# Minibinder substitutions against a TetR/AcrR family transcriptional regulator

Target, a TetR/AcrR family regulator from the Alteromonas/Salinimonas group: MYEPNTLLDKATELFWQKGYQATSMRDIQQALDLRPGSLYSRFQGKSELFEKVIVHYAEQILARLEQTAQSEDGFEATRDMFRQELIKPAELRYQRQCLLLNALAQSSKLEDRAAQALEHAMAKMLQGFIGLAAALQEKSLISGEVAPAQVGQWLQIQFVGLRNAAYFANDDEQVMYFIDKLIIDLQSEWPAS

Starting design, a 63-residue minibinder: MDYEYLKNTVKFIIKYAGPFSVDSALRVIFFVIYMYAKRNGGIDEDDLKELLKLIEDFIKRHQ

The two are predicted to dock like this:
Amino acid sequence: MYEPNTLLDKATELFWQKGYQATSMRDIQQALDLRPGSLYSRFQGKSELFEKVIVHYAEQILARLEQTAQSEDGFEATRDMFRQELIKPAELRYQRQCLLLNALAQSSKLEDRAAQALEHAMAKMLQGFIGLAAALQEKSLISGEVAPAQVGQWLQIQFVGLRNAAYFANDDEQVMYFIDKLIIDLQSEWPAS
Amino acid sequence: MDYEYLKNTVKFIIKYAGPFSVDSALRVIFFVIYMYAKRNGGIDEDDLKELLKLIEDFIKRHQ
Repeated sequence: MYEPNTLLDKATELFWQKGYQATSMRDIQQALDLRPGSLYSRFQGKSELFEKVIVHYAEQILARLEQTAQSEDGFEATRDMFRQELIKPAELRYQRQCLLLNALAQSSKLEDRAAQALEHAMAKMLQGFIGLAAALQEKSLISGEVAPAQVGQWLQIQFVGLRNAAYFANDDEQVMYFIDKLIIDLQSEWPAS
Repeated sequence: MDYEYLKNTVKFIIKYAGPFSVDSALRVIFFVIYMYAKRNGGIDEDDLKELLKLIEDFIKRHQ
């Protein structure tokens, strides 16, 4: 018997690998190791499962952003979180694509509840980046003269772009160079006094 | 598939850039276009026109 988080972890990996549209109910049965009757008794379909995956994934990333924000090693903790998100072993390279970003591009093809969950997940992600920005400001690592929302919004855009660039990068050293550049840019855009 | 990921990234940046992030958003957009083109040995003309249209509309909205 699988714990609920274990099932959602497996479903998250499946949708990350194949995408929402290409994932069949048979794929879900196999990945979750569920008999057909058990699958439908837990979820009323692919859309409901994907909704739960969206929420689950967003909660995991938000928790990592909150943990990073609480660290005393501000910039180093931020750098380490980005490294862990962007550098994956070869068998997990599909994780360099953002699950939520690909879902957003196809949001018009999602049922209303899943589309709403996606929009709420993106708002949570932004709040995570705002919280990280606020923590860096509180530690006087970057300027406190601008609203944390402005810095957090900037940081989210930079991270999303960096994730895309890392997908096309030649090797992990190049990805680390991009991460280090982002950390420098964060300091340059809002220099501490 | 690679182009679709690039386009989705550009659309995200455009959608979620605030008025104070336009300059930074444009820098990131051209960075990801460059990385894509470098990896793929260039970019298809119709694809580039599509991206440039998205960028033009973004710039006009924030004049």

The site was largely helical, centred on the target stretch from Q150 to F178 and flanked by target L101, A105 and M122. In the starting design, binder helix 1 lay against target L101, I157, V160 and N164, while helix 2 ran along target W154, G161, A165, F168 and F178. The loop between the helices sat near target Q150 and Q153.

All structures and binding outcomes here were computed predictions, not measurements. Each variant was built on the best design so far, called the current lead, and compared with it.

## L6F

Binder L6, in helix 1, only grazed target N164. With L6F, predicted affinity stayed about level with the current lead, which remained the starting design.

F6 packed against target F168. Nearby, binder Y5 gained target N102 but lost its contact with Y167 and its hydrogen bond to the R96 backbone, so gains and losses may have cancelled.

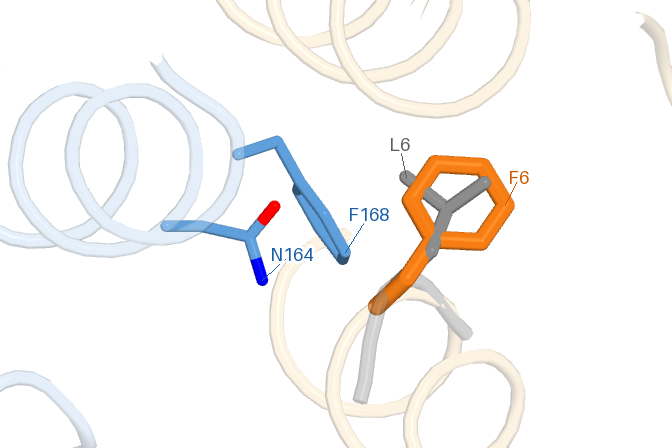
L6F beside target N164 and F168, with the old side chain in gray, the new one in orange and target residues in blue. The close-ups each come from a single predicted structure, whose polar contacts are dashed; the text goes by what most predictions agree on, which may be fewer bonds.

## Y16F/M35E

Binder Y16, in helix 1, hydrogen-bonded to target E119 and, through its backbone, to Q153. M35, in helix 2, packed on target A165, F168, A169 and F178. The Y16F/M35E variant was predicted to engage the target less strongly than the current lead and was dropped.

F16 lost both hydrogen bonds, and E35 kept the two alanines but neither phenylalanine. Placing a carboxylate on a nonpolar patch was plausibly costly, although the loss of the tyrosine hydroxyl could also have been responsible.

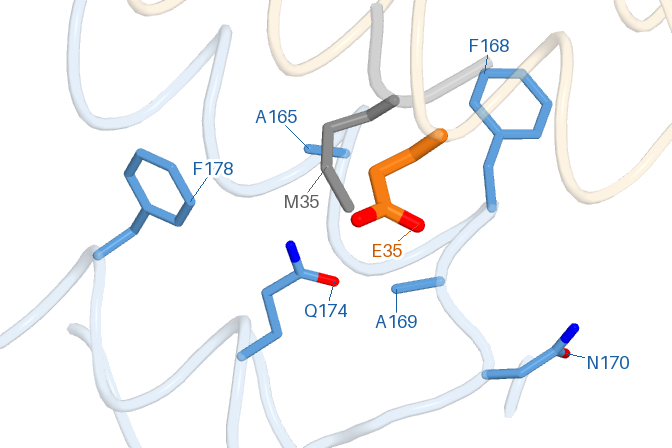
M35E among target A165, F168, A169 and F178.

## A17Y/A25L

Binder A17, in the loop, lay at the edge of target Q153 and I157, and A25, in helix 2, brushed I157. Relative to the current lead, A17Y/A25L was predicted to bind far worse, and it was discarded.

Y17 hydrogen-bonded to target Q156 and packed on Q156, I157 and V160, while L25 made no stable target contact. Binder F12 lost target Q156, and I13 lost I157. The added bulk may have displaced helix 1 from surface it already covered, though neither substitution was tested alone.

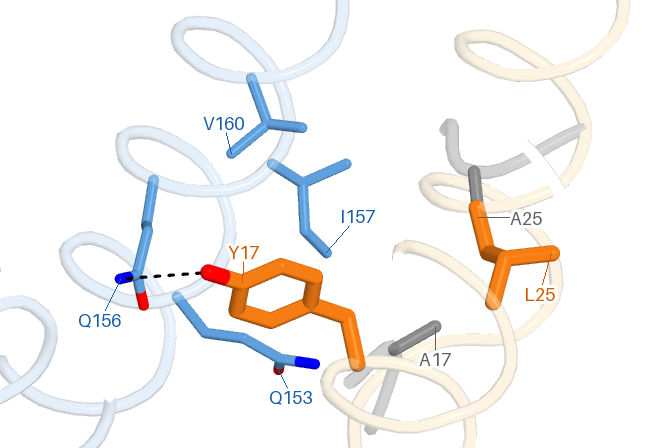
A17Y/A25L with target Q153, Q156, I157 and V160.

## V32M

Binder V32, in helix 2, packed on target G161 and N164. V32M was predicted to enhance affinity and became the current lead.

M32 touched the same residues, and binder S24 gained a backbone hydrogen bond to target Q158. Glycine has no side chain and leaves a shallow hollow on a helix. Flexible, nonpolar methionine may have fitted that hollow better than β-branched valine.

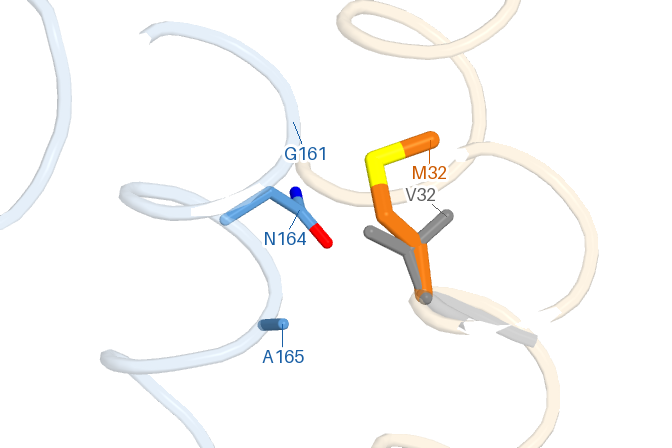
V32M facing target G161, N164 and A165.

## M32Q/R39W

Binder M32 rested on target G161 and N164. R39, further along helix 2, packed on target F168 and lay near the like charge of R93. In the model, M32Q/R39W left the binder's hold much looser than that of the current lead, so it was rejected.

Q32 hydrogen-bonded to target N164 and the G161 backbone, W39 stayed on F168, and contacts shifted at the start of helix 1. A buried amide gives up its bonds to water, and the new bonds may not have repaid that cost. The bulky tryptophan could also have contributed.

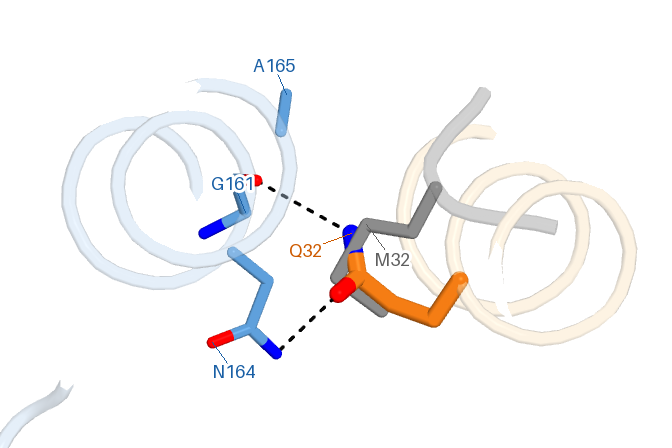
M32Q with target G161, N164 and A165.

## Y36L/R39M

Binder Y36 and R39, a turn apart on helix 2, both packed on target F168. The Y36L/R39M variant was expected to lose affinity and was not kept.

Both replacements still touched F168, and the charge near target R93 was gone, so the contacts did not explain the loss. An aromatic ring at 36 or a positive charge at 39 may have been useful, but this pair could not distinguish the two.

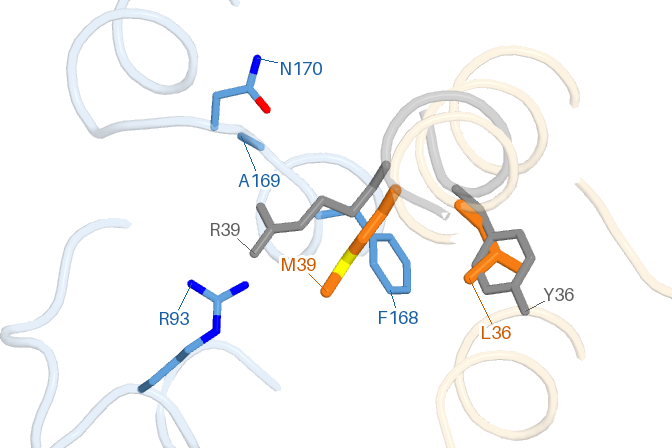
Y36L/R39M near target R93, F168, A169 and N170.

## M32F

Binder M32 lay over target G161 and N164. The computed affinity of M32F sank far below that of the current lead, and methionine stayed.

The variant could not be placed on the target with confidence, leaving no reliable contacts to interpret. A rigid ring may have been too large for a spot so close to the target backbone.

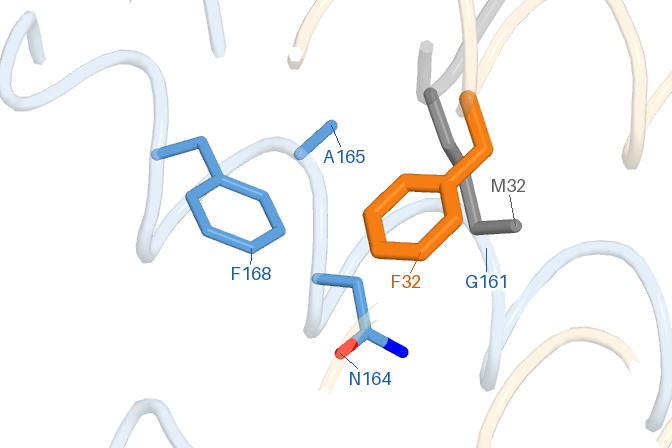
M32F with target G161, N164, A165 and F168.

## R39K

Binder R39 leaned on target F168, close to R93. The R39K variant was modelled as engaging the target about as strongly as the current lead, which kept its arginine.

K39 also packed on F168. Lysine preserves both the positive charge and a long aliphatic stem, so the guanidinium group itself appeared dispensable.

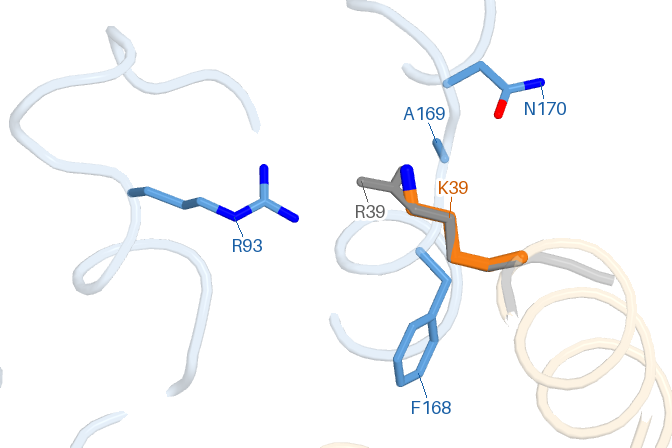
R39K beside target R93 and F168.

## F20P

Binder F20, in the loop, packed on target Q150. Relative to the current lead, F20P was expected to bind about the same, and it was not adopted.

P20 kept the Q150 contact, suggesting that this edge position did not need an aromatic ring. Target F168 gained a contact with binder L6 and lost the one with M35, with no evident net effect.

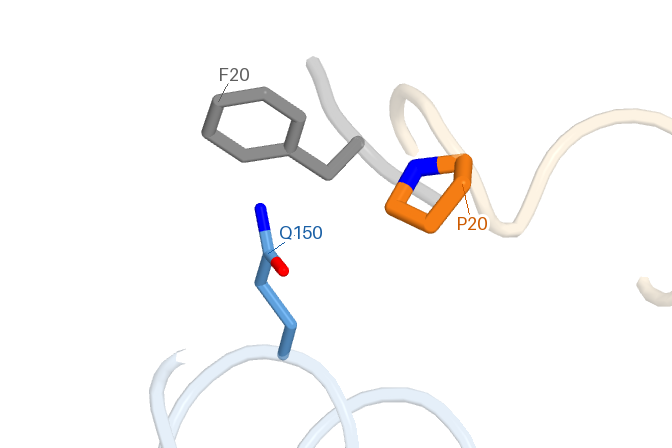
F20P next to target Q150.

## M35S/R39T

Binder M35 spanned target A165, F168, A169 and F178, and R39 touched F168. M35S/R39T was predicted to lower affinity and was set aside.

S35 reached only the alanines, while T39 traded packing for a hydrogen bond to the F168 backbone. New contacts elsewhere, including a salt bridge from binder R27 to target D185, did not make up the difference. As with M35E, position 35 lost both phenylalanines, which pointed to a need for nonpolar reach, though again a second substitution shared the result.

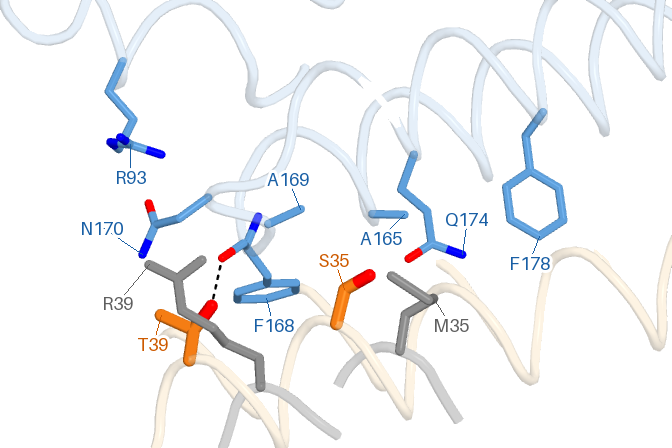
M35S/R39T with target R93, A165, F168, A169 and F178.

## D2V/L6S

Early in helix 1, binder D2 packed on target F168 and L6 skimmed N164. D2V/L6S left the predicted hold about as it was, and the current lead was retained.

V2 packed on target Y167 and F168. S6 hydrogen-bonded to N164, while binder Y5 lost its backbone hydrogen bond to that residue. Together with L6F, this suggested that position 6 tolerated very different side chains.

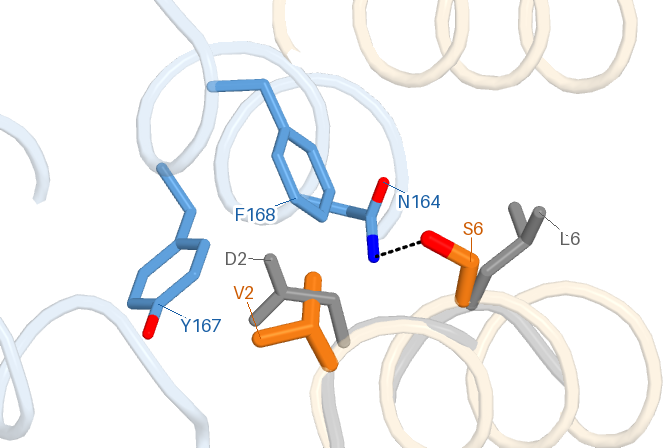
D2V/L6S near target N164, Y167 and F168.

## Y36F

Binder Y36 sat against target F168. The Y36F variant was expected to keep roughly the affinity of the current lead and did not replace it.

F36 made the same contact, so the hydroxyl seemed to add little. This was consistent with the ring doing the work at this position.

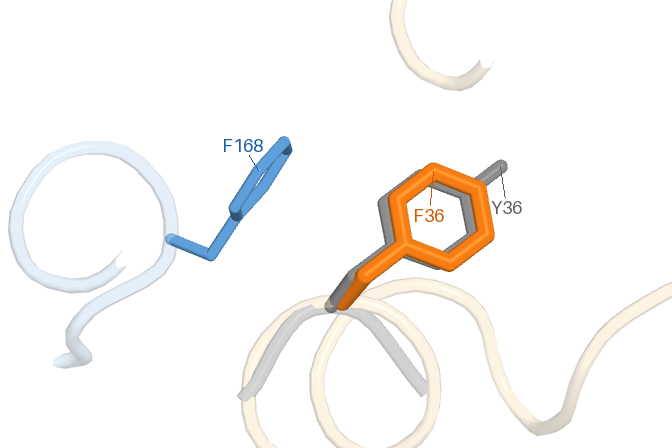
Y36F against target F168.

## M32N

Binder M32 covered target G161 and N164. With M32N, modelled affinity fell below that of the current lead, and the substitution was dropped.

N32 kept the packing and hydrogen-bonded to target N164 and the G161 backbone. However, binder Y5 and Y16 lost backbone hydrogen bonds to the target, and T9 lost target V160. This single substitution supported the inference from M32Q/R39W that an amide suited the spot poorly even when it found partners.

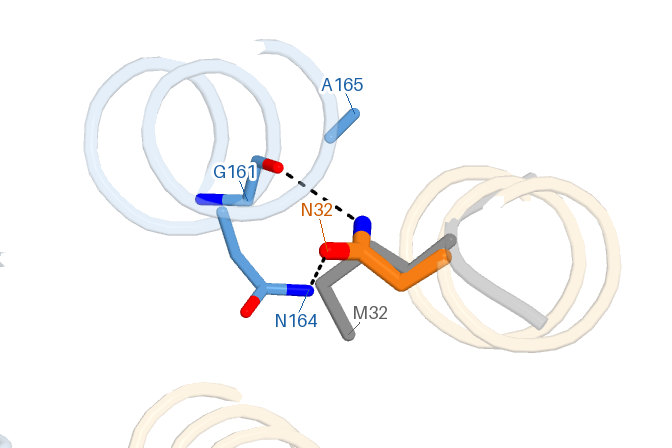
M32N facing target G161, N164 and A165.

## S21N/M32A

Binder S21, in the loop, made only glancing contact with target Q153 and W154, and M32 packed on G161 and N164. The S21N/M32A variant was predicted to engage the target about as strongly as the current lead and was not carried forward.

N21 packed on target W154 and hydrogen-bonded to the Q150 backbone, while A32 hardly reached the target. Helix 1 gained some contacts and lost others. A better loop contact may have offset the lost methionine, or alanine may simply have been harmless, being neither polar nor bulky.

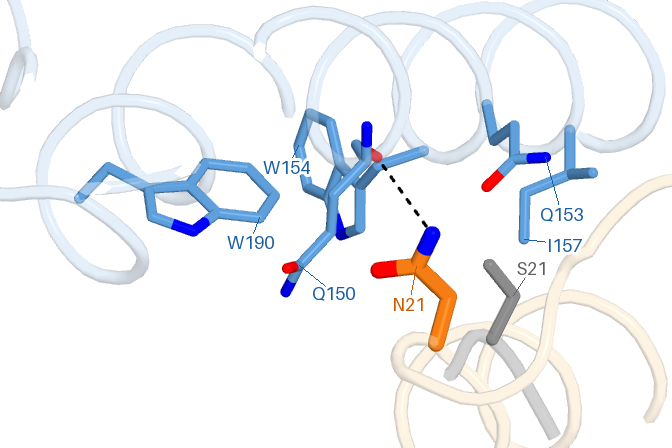
S21N with target Q150, Q153, W154 and I157.

## N8A/S21Q

Binder N8, in helix 1, packed on target A105, and S21 sat at the margin of Q153 and W154. Relative to the current lead, N8A/S21Q was predicted to bind better, and it became the new lead.

A8 packed on target L104 and A105, and Q21 lay across Q153, W154 and I157. Binder Y5 lost target Y167 and its backbone hydrogen bond to N164. Alanine favors helices and suits a nonpolar patch, while glutamine reaches surface that serine cannot. Either or both could have produced the gain.

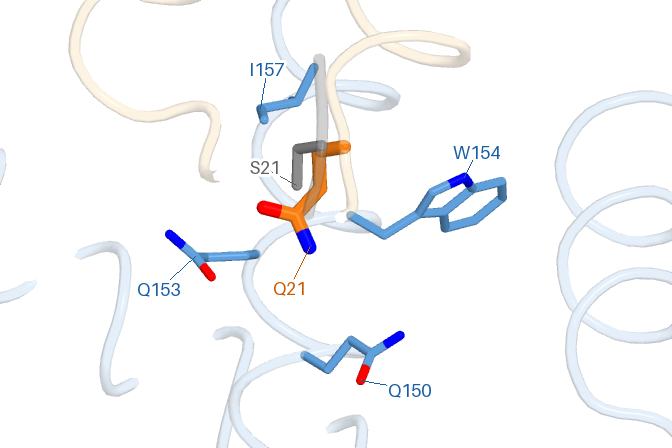
S21Q with target Q150, Q153, W154 and I157.

## Final design

The best design carried N8A, S21Q and V32M. It was predicted to bind far better than the starting design, with a confidently modelled interface.

Final sequence: MDYEYLKATVKFIIKYAGPFQVDSALRVIFFMIYMYAKRNGGIDEDDLKELLKLIEDFIKRHQ

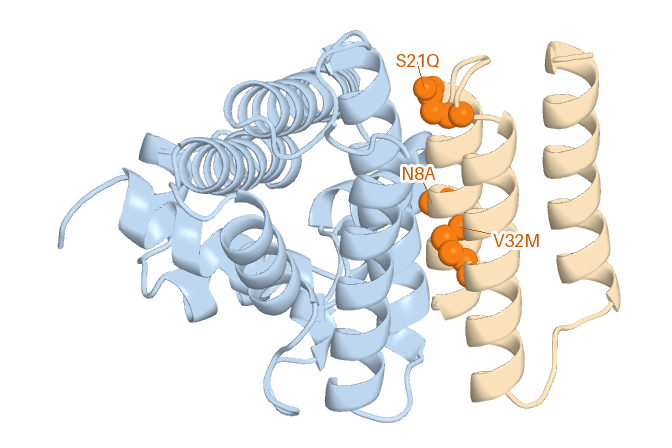
The final complex, with the target in pale blue, the binder in pale orange and side chains that differ from the start as orange spheres.

## What the predictions favor against this target

The modelled interface rested mainly on packing by both binder helices. In helix 1, Y5, T9, F12 and I13 covered target L101, I157, V160 and N164, with hydrogen bonds from Y5 and T9. In helix 2, V28, F31, M32 and M35 covered target G161, A165 and F178. Of these binder positions, only 32 and 35 were varied.

The clearest preference was at binder position 32, where the predictions favored flexible, nonpolar methionine over valine and disfavored amides and phenylalanine. Paired substitutions suggested keeping a long nonpolar side chain at 35, and favored alanine at 8 together with glutamine at 21. Beside target F168, either tyrosine or phenylalanine served at 36, and either arginine or lysine at 39. Positions 2, 6 and 20 tolerated the replacements tried.

The predictions argued against enlarging 17 and 25 together, and against trading nonpolar packing in helix 2 for polar groups, even where those groups formed new hydrogen bonds.